# Reading a minibinder's interface with a TusA family sulfurtransferase

The surface covered by this binder was mostly helical, with a patch of proline, valine and methionine bordered by polar and positively charged side chains. It belonged to a sulfurtransferase TusA family protein from Chloroflexota.

Target sequence: MQLSTPTPHKTIDLSGLRCPHLVVATMKALRSLECDQILQVITTDLNSPSNMTAWSRQSGHQLLELYDDDGRFYFFFRRGVETAVSSMPLEEVISNR

Starting binder, 80 residues: SSAYERVALRLMRREAERNPKKMAKFERLRRELLALFRKFPGRPALVMGYFAAFFYDPLAEFFGGEAAVDRFMNAFNNLQ

In silico complex, binder last:
Amino acid sequence: MQLSTPTPHKTIDLSGLRCPHLVVATMKALRSLECDQILQVITTDLNSPSNMTAWSRQSGHQLLELYDDDGRFYFFFRRGVETAVSSMPLEEVISNR
Amino acid sequence: SSAYERVALRLMRREAERNPKKMAKFERLRRELLALFRKFPGRPALVMGYFAAFFYDPLAEFFGGEAAVDRFMNAFNNLQ
């Protein structure tokens, strides 16, 4: 199946940002969308492909595509259902409290 | 422990010390942060991103608003 670039509902440019700000800004933008809507995120931090891919796996949002072009990274996330935070762990490290 | 962990715990502890009613919440947030550091050793900036994103609302309540969470996150900008 074609893995074409989806048309984003919203785009945010996070050039120059690093963690933790990258992840929080992405999370806030995804919260502003409805489920299944698409967020495009633009970054320049060299660690962002690894960090954002890892975050996506834990967040309940789906990373649809990632590519780089001329020093920028372009992420496309589908808004999903966020993992509940206060009482439920991330997989292996979150425990009942 | 990393400088990220030490700074994060210092800031959270300071807040609970200024308002002792927050001490139980501090202890719960501390446990969650330390669990993330154990799960993702060697990636402290990512851990802070996970922590701040997954516990954003509890952190906003704990620190007193979204602007206070932003100030918390800014403490990590100089840790490179």

All structures and effects on binding here were computed, so they are plausible estimates rather than measurements. Each mutant changed the binder and was compared with the running best, initially the starting design.

## Ala53 to Asn and Phe76 to Met

The model said that Ala53 to Asn with Phe76 to Met greatly weakened the interface, and both were discarded. Ala53, on binder helix 3, had rested against target Met27, and Phe76, on helix 4, against target Pro20. The mutant could not be placed reliably. A polar amide may have suited the nonpolar patch poorly, but the lost aromatic ring could also have mattered.

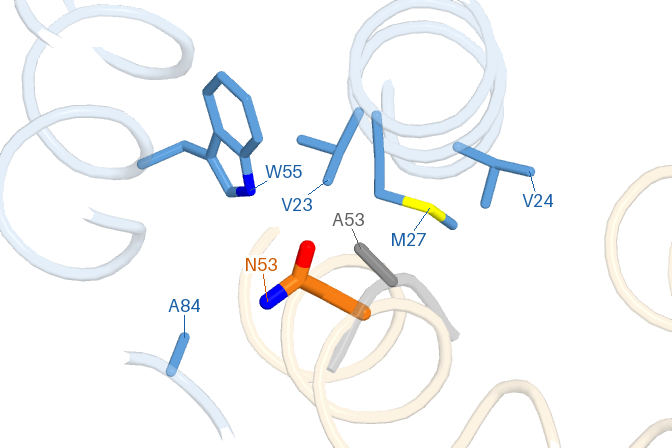
Ala53 to Asn, with the old side chain gray, the new one orange, and target residues including Val23, Met27 and Trp55 blue. Dashes in these pictures mark polar contacts in a single prediction; some don't hold up in repeat predictions, and the text doesn't count them.

## Glu32 to Ile and Ala45 to Glu

The mutant carrying Glu32 to Ile and Ala45 to Glu gained predicted affinity and became the running best. Position 32, on helix 2, made no lasting target contact in either form. On helix 3, Ala45 had only grazed target Cys19 and Pro20, whereas Glu45 formed a salt bridge with target Arg18, despite lying near the target's negative Asp45. That bridge plausibly helped, although neither change was tested alone.

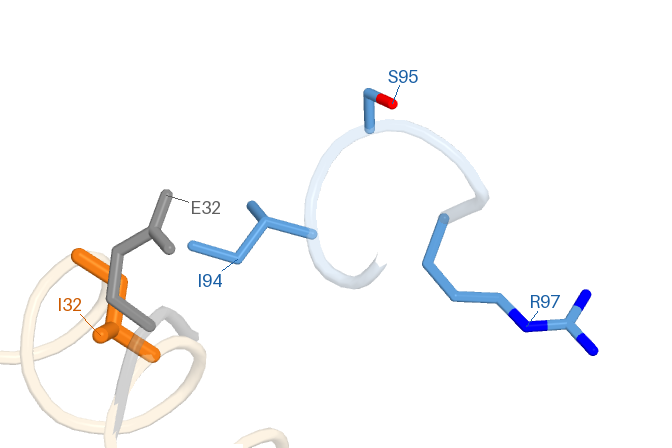
Glu32 to Ile, with target Ile94, Ser95 and Arg97.

## Tyr56 to Phe

With Tyr56 to Phe, modelled binding appeared diminished, so tyrosine stayed. From helix 3, Tyr56 had lain against target Val24, Met27 and Lys28 and hydrogen-bonded to that lysine. Phenylalanine, lacking the hydroxyl, lost the bond and the Met27 contact, and binder Asp57 lost its salt bridge to target Arg31. The hydroxyl probably helped position this stretch of helix.

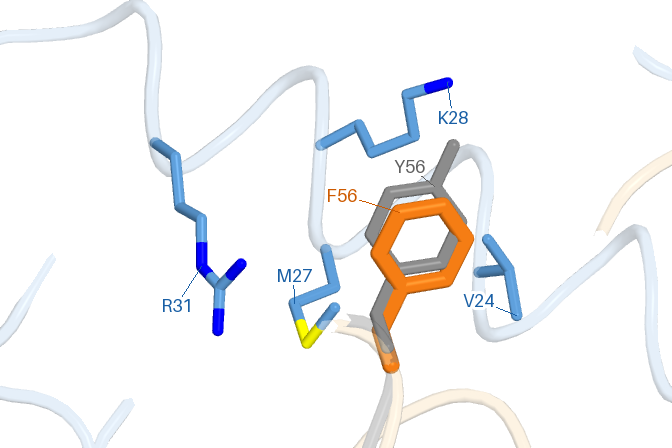
Tyr56 to Phe, with target Val24, Met27, Lys28 and Arg31.

## Asn77 to Asp

Asn77 to Asp against the running best gave the predicted advantage to the mutant, which was carried forward. This helix 4 position exchanged a backbone hydrogen bond with target Arg18 for a hydrogen bond to target His21. A carboxylate is a good acceptor and may have suited the histidine and its positively charged surroundings.

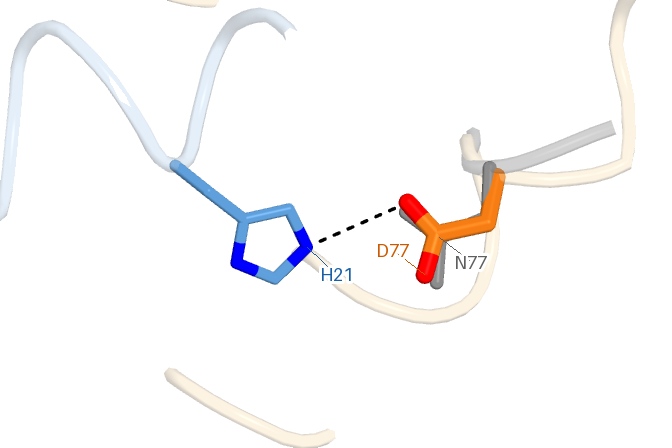
Asn77 to Asp, with target His21.

## Ala53 to Phe and Phe54 to His

Assessed for binding, the mutant with Ala53 to Phe and Phe54 to His was predicted to hold far less strongly than the running best and was dropped. On helix 3, Ala53 had touched target Val23 and Met27, while Phe54 had met target Trp55, Gln58 and Ser59. No dependable arrangement emerged for the mutant. Crowding at position 53 was a possible cause, inseparable here from the histidine's effect.

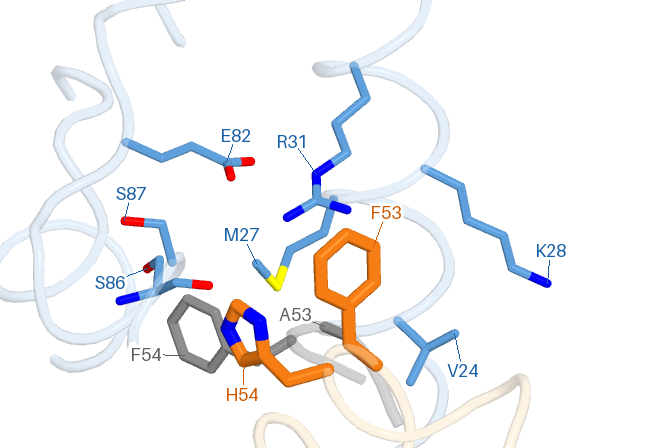
Phe54 to His and Ala53 to Phe, with target residues including Val24, Met27, Lys28 and Arg31.

## Asp57 to Met

Per the model, binding moved downward after Asp57 to Met, and aspartate was retained. Its salt bridge from helix 3 to target Arg31 disappeared, and methionine found no regular partner. A new contact between binder Phe54 and target Met88 apparently did not compensate.

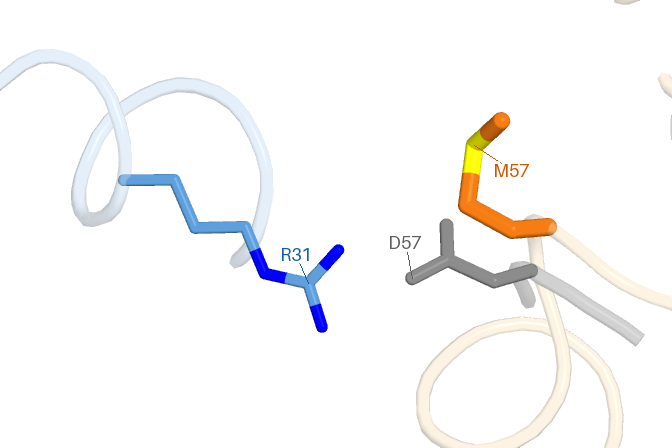
Asp57 to Met, with target Arg31.

## Leu46 to Val and Asp77 to Glu

The model indicated that Leu46 to Val with Asp77 to Glu weakened the interface, so neither was kept. On helix 3, the shorter valine still reached target Asn51 but no longer target Ala54. Glu77 preserved the hydrogen bond to target His21 and also leaned against it. Elsewhere, binder Glu45 lost its bridge to target Arg18, and binder Met48 its contact with target Pro20. These conservative changes together seemed to loosen helix 3.

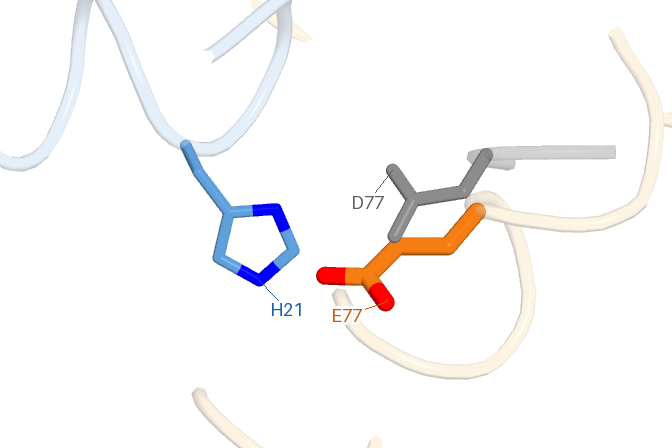
Asp77 to Glu, with target His21.

## Ala24 to Lys and Tyr50 to Ile

The mutant with Ala24 to Lys and Tyr50 to Ile gained computed affinity and took over as the running best. Binder position 24, on helix 2, had no persistent target contact before or after. Tyr50, on helix 3, had hydrogen-bonded to the backbone of target Ala54 and pressed against target Ala54, Trp55 and Gln58, whereas isoleucine only skimmed the surface. Binder Phe40 now reached target Gln58, and binder Ala53 met target Val24. Removing the ring may have let neighbours settle, but the contacts offered no clear explanation.

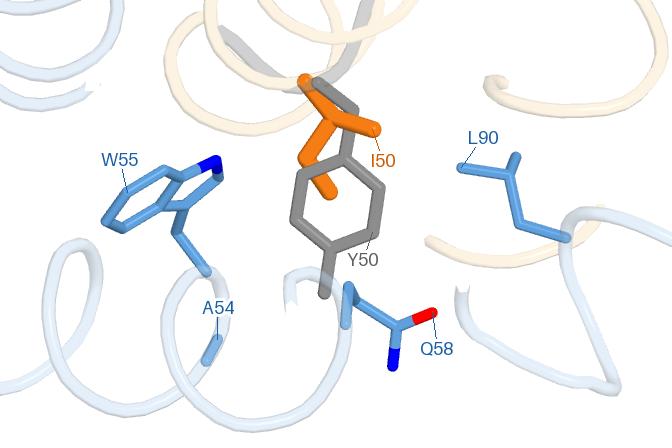
Tyr50 to Ile, with target Ala54, Trp55, Gln58 and Leu90.

## Glu45 to Arg and Asp57 to Gln

In the presence of Glu45 to Arg and Asp57 to Gln, predicted binding appeared essentially unaffected, and the running best stood. The salt bridges to target Arg18 and Arg31 both vanished. Arg45 instead lay along target Arg18, despite their like charges, and against target Cys19, hydrogen-bonding to its backbone. These contacts may have offset the losses, or polar glutamine may have been easier to accommodate at 57 than methionine.

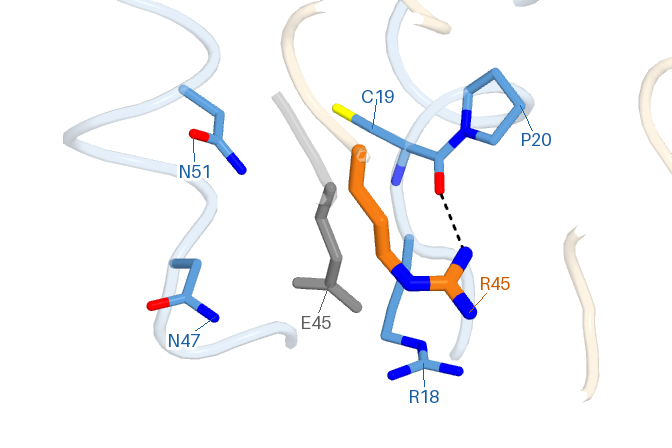
Glu45 to Arg, with target residues including Arg18, Cys19 and Pro20.

## Val7 to Ile and Phe54 to Ala

Set against the running best, Val7 to Ile with Phe54 to Ala had the modelled advantage, and both were adopted. Position 7, on helix 1, held no target contact either way. Binder Phe54 had touched target Gln58, Ser59 and Leu90, while alanine merely brushed target Ser86. Binder Lys39 gained a hydrogen bond to target Gln58, and binder Gln80 settled against target Arg18, while Glu45 traded its salt bridge for contact with target Cys19. Less bulk perhaps allowed a better overall fit, though the changes were not separated.

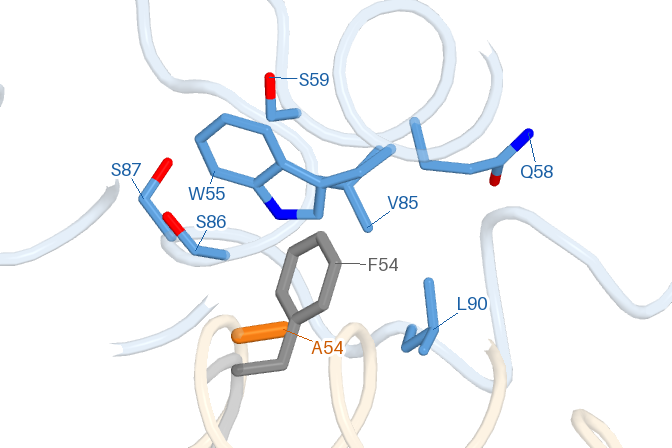
Phe54 to Ala, with target residues including Gln58, Ser59, Ser86 and Leu90.

## Lys39 to Glu and Phe40 to Val

The mutant with Lys39 to Glu and Phe40 to Val was expected to bind about as strongly as the running best and was not adopted. Position 39 on helix 2 and position 40 in the following loop both let go of target Gln58. Binder Ile50 came against that glutamine instead, possibly compensating.

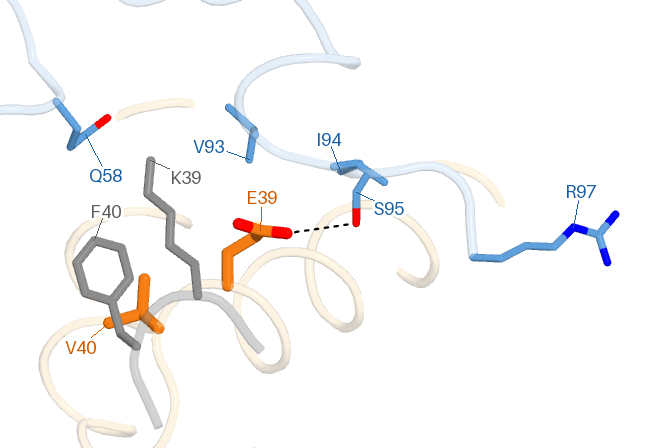
Lys39 to Glu and Phe40 to Val, with target residues including Gln58, Val93 and Arg97.

## Phe40 to His and Ala53 to Ile

After Phe40 to His and Ala53 to Ile, computed binding moved sharply downward, and the pair was discarded. Ile53 added target Val23 and Trp55 to alanine's contacts, and His40 left target Gln58 for Arg97. The binder shifted, losing the hydrogen bonds from its Lys39 and Arg43 to target Gln58 and Ser50, respectively. The larger residue at 53 may have acted as a wedge, though His40 could have contributed.

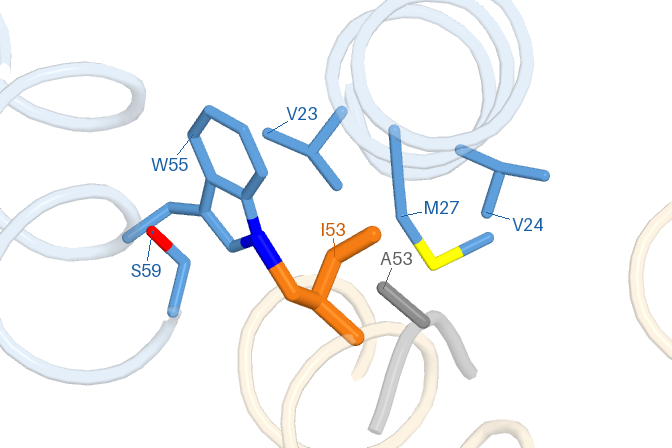
Ala53 to Ile, with target residues including Val23, Val24, Met27 and Trp55.

## Ala35 to Val and Phe55 to Ile

According to the model, Ala35 to Val with Phe55 to Ile left the interface about as strong, and the running best remained. Position 35, on helix 2, lost contact with target Ile94, while position 55, on helix 3, kept only a light touch on target Leu90. Neither contact seemed essential.

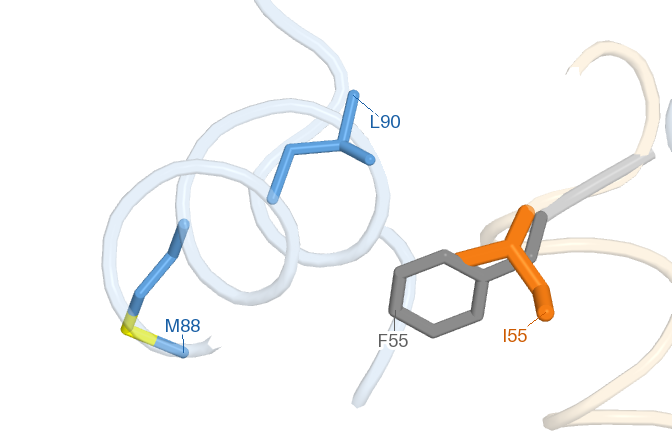
Phe55 to Ile, with target Met88 and Leu90.

## Ala35 to Leu

The Ala35 to Leu mutant roughly kept its predicted affinity and was not carried forward. Alanine had sat against target Ile94, which leucine only grazed. The extra nonpolar bulk apparently found nothing useful to fill.

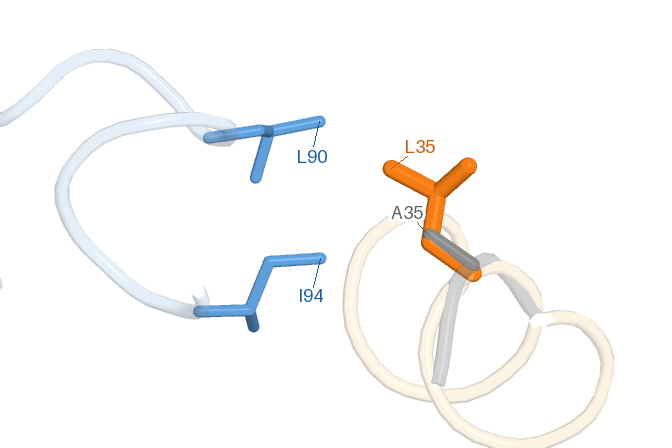
Ala35 to Leu, with target Leu90 and Ile94.

## Met73 to Leu and Asp77 to Asn

With Met73 to Leu and Asp77 to Asn, modelled binding appeared little altered, so neither was taken up. On helix 4, leucine preserved methionine's contacts with target Pro20, His21 and Val24. Asn77 lost the hydrogen bonds to target Arg18 and His21. Given aspartate's earlier benefit, either leucine compensated or those bonds mattered less in this background.

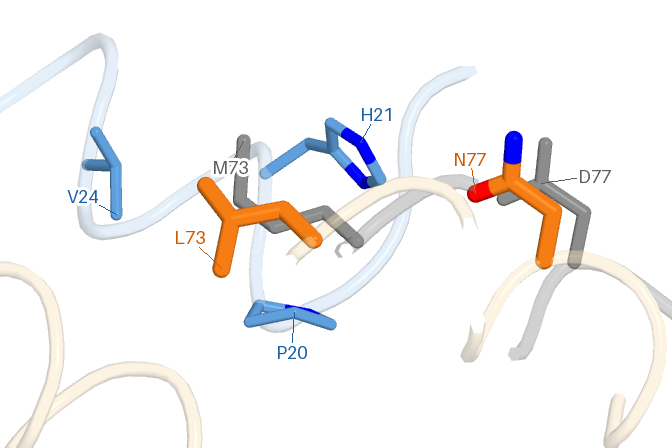
Met73 to Leu and Asp77 to Asn, with target Pro20, His21 and Val24.

## Ala35 to Asp and Met73 to Arg

Comparing Ala35 to Asp plus Met73 to Arg with the running best gave the latter a large predicted advantage, and both changes were dropped. Ala35 had touched target Ile94, and Met73 had covered target Pro20, His21 and Val24, but the mutant had no trustworthy placement. Burying arginine on that largely nonpolar patch was a plausible cost, although the charge at 35 could also have hurt.

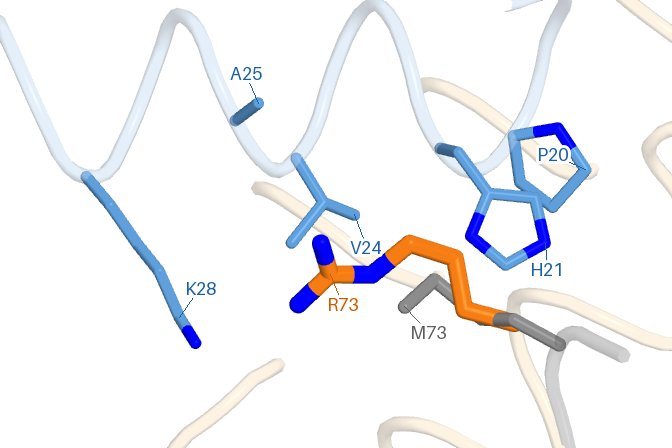
Met73 to Arg, laid onto the earlier design's pose, with target residues including Pro20, His21 and Val24.

## The overall best design

The best design emerged from Val7 to Ile and Phe54 to Ala, and also carried Ala24 to Lys, Glu32 to Ile, Ala45 to Glu, Tyr50 to Ile and Asn77 to Asp. Its predicted binding was far better than the start's, with a confidently modelled interface.

Final binder: SSAYERIALRLMRREAERNPKKMKKFERLRRILLALFRKFPGRPELVMGIFAAAFYDPLAEFFGGEAAVDRFMNAFDNLQ

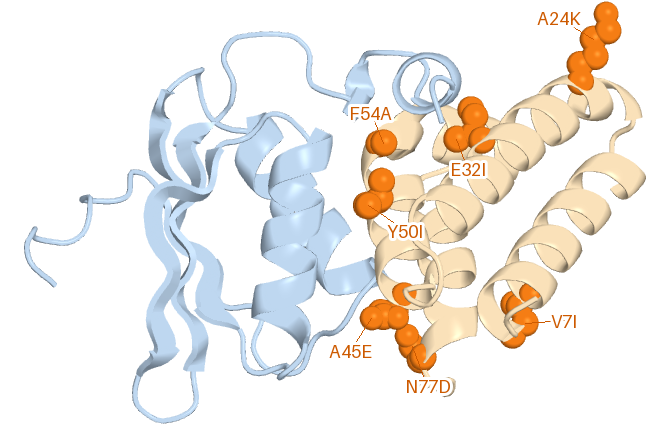
The final complex, with the target pale blue, the binder pale orange and side chains differing from the start as orange spheres.

## What this target wanted from a binder

The predictions favored nonpolar cover for target Pro20, Val24 and Met27, with a small alanine at binder position 53, methionine or leucine at 73, and tyrosine at 56, which also hydrogen-bonded to target Lys28. Binder Met48 and Phe76 completed this cover, though neither was varied alone.

Around that patch, they favored binder Asp77 facing target His21, and Asp57 over methionine facing target Arg31, although combined changes could lose these bonds without evident cost. Binder Arg43 and Leu46 met the surface around target Asn51. Smaller residues at binder positions 50 and 54 and glutamate at 45 accompanied predicted gains, each alongside another change.

The predictions argued against removing the Tyr56 hydroxyl and, on the evidence of paired changes only, against enlarging position 53, charging 35 and 73, or shortening 46 while lengthening 77.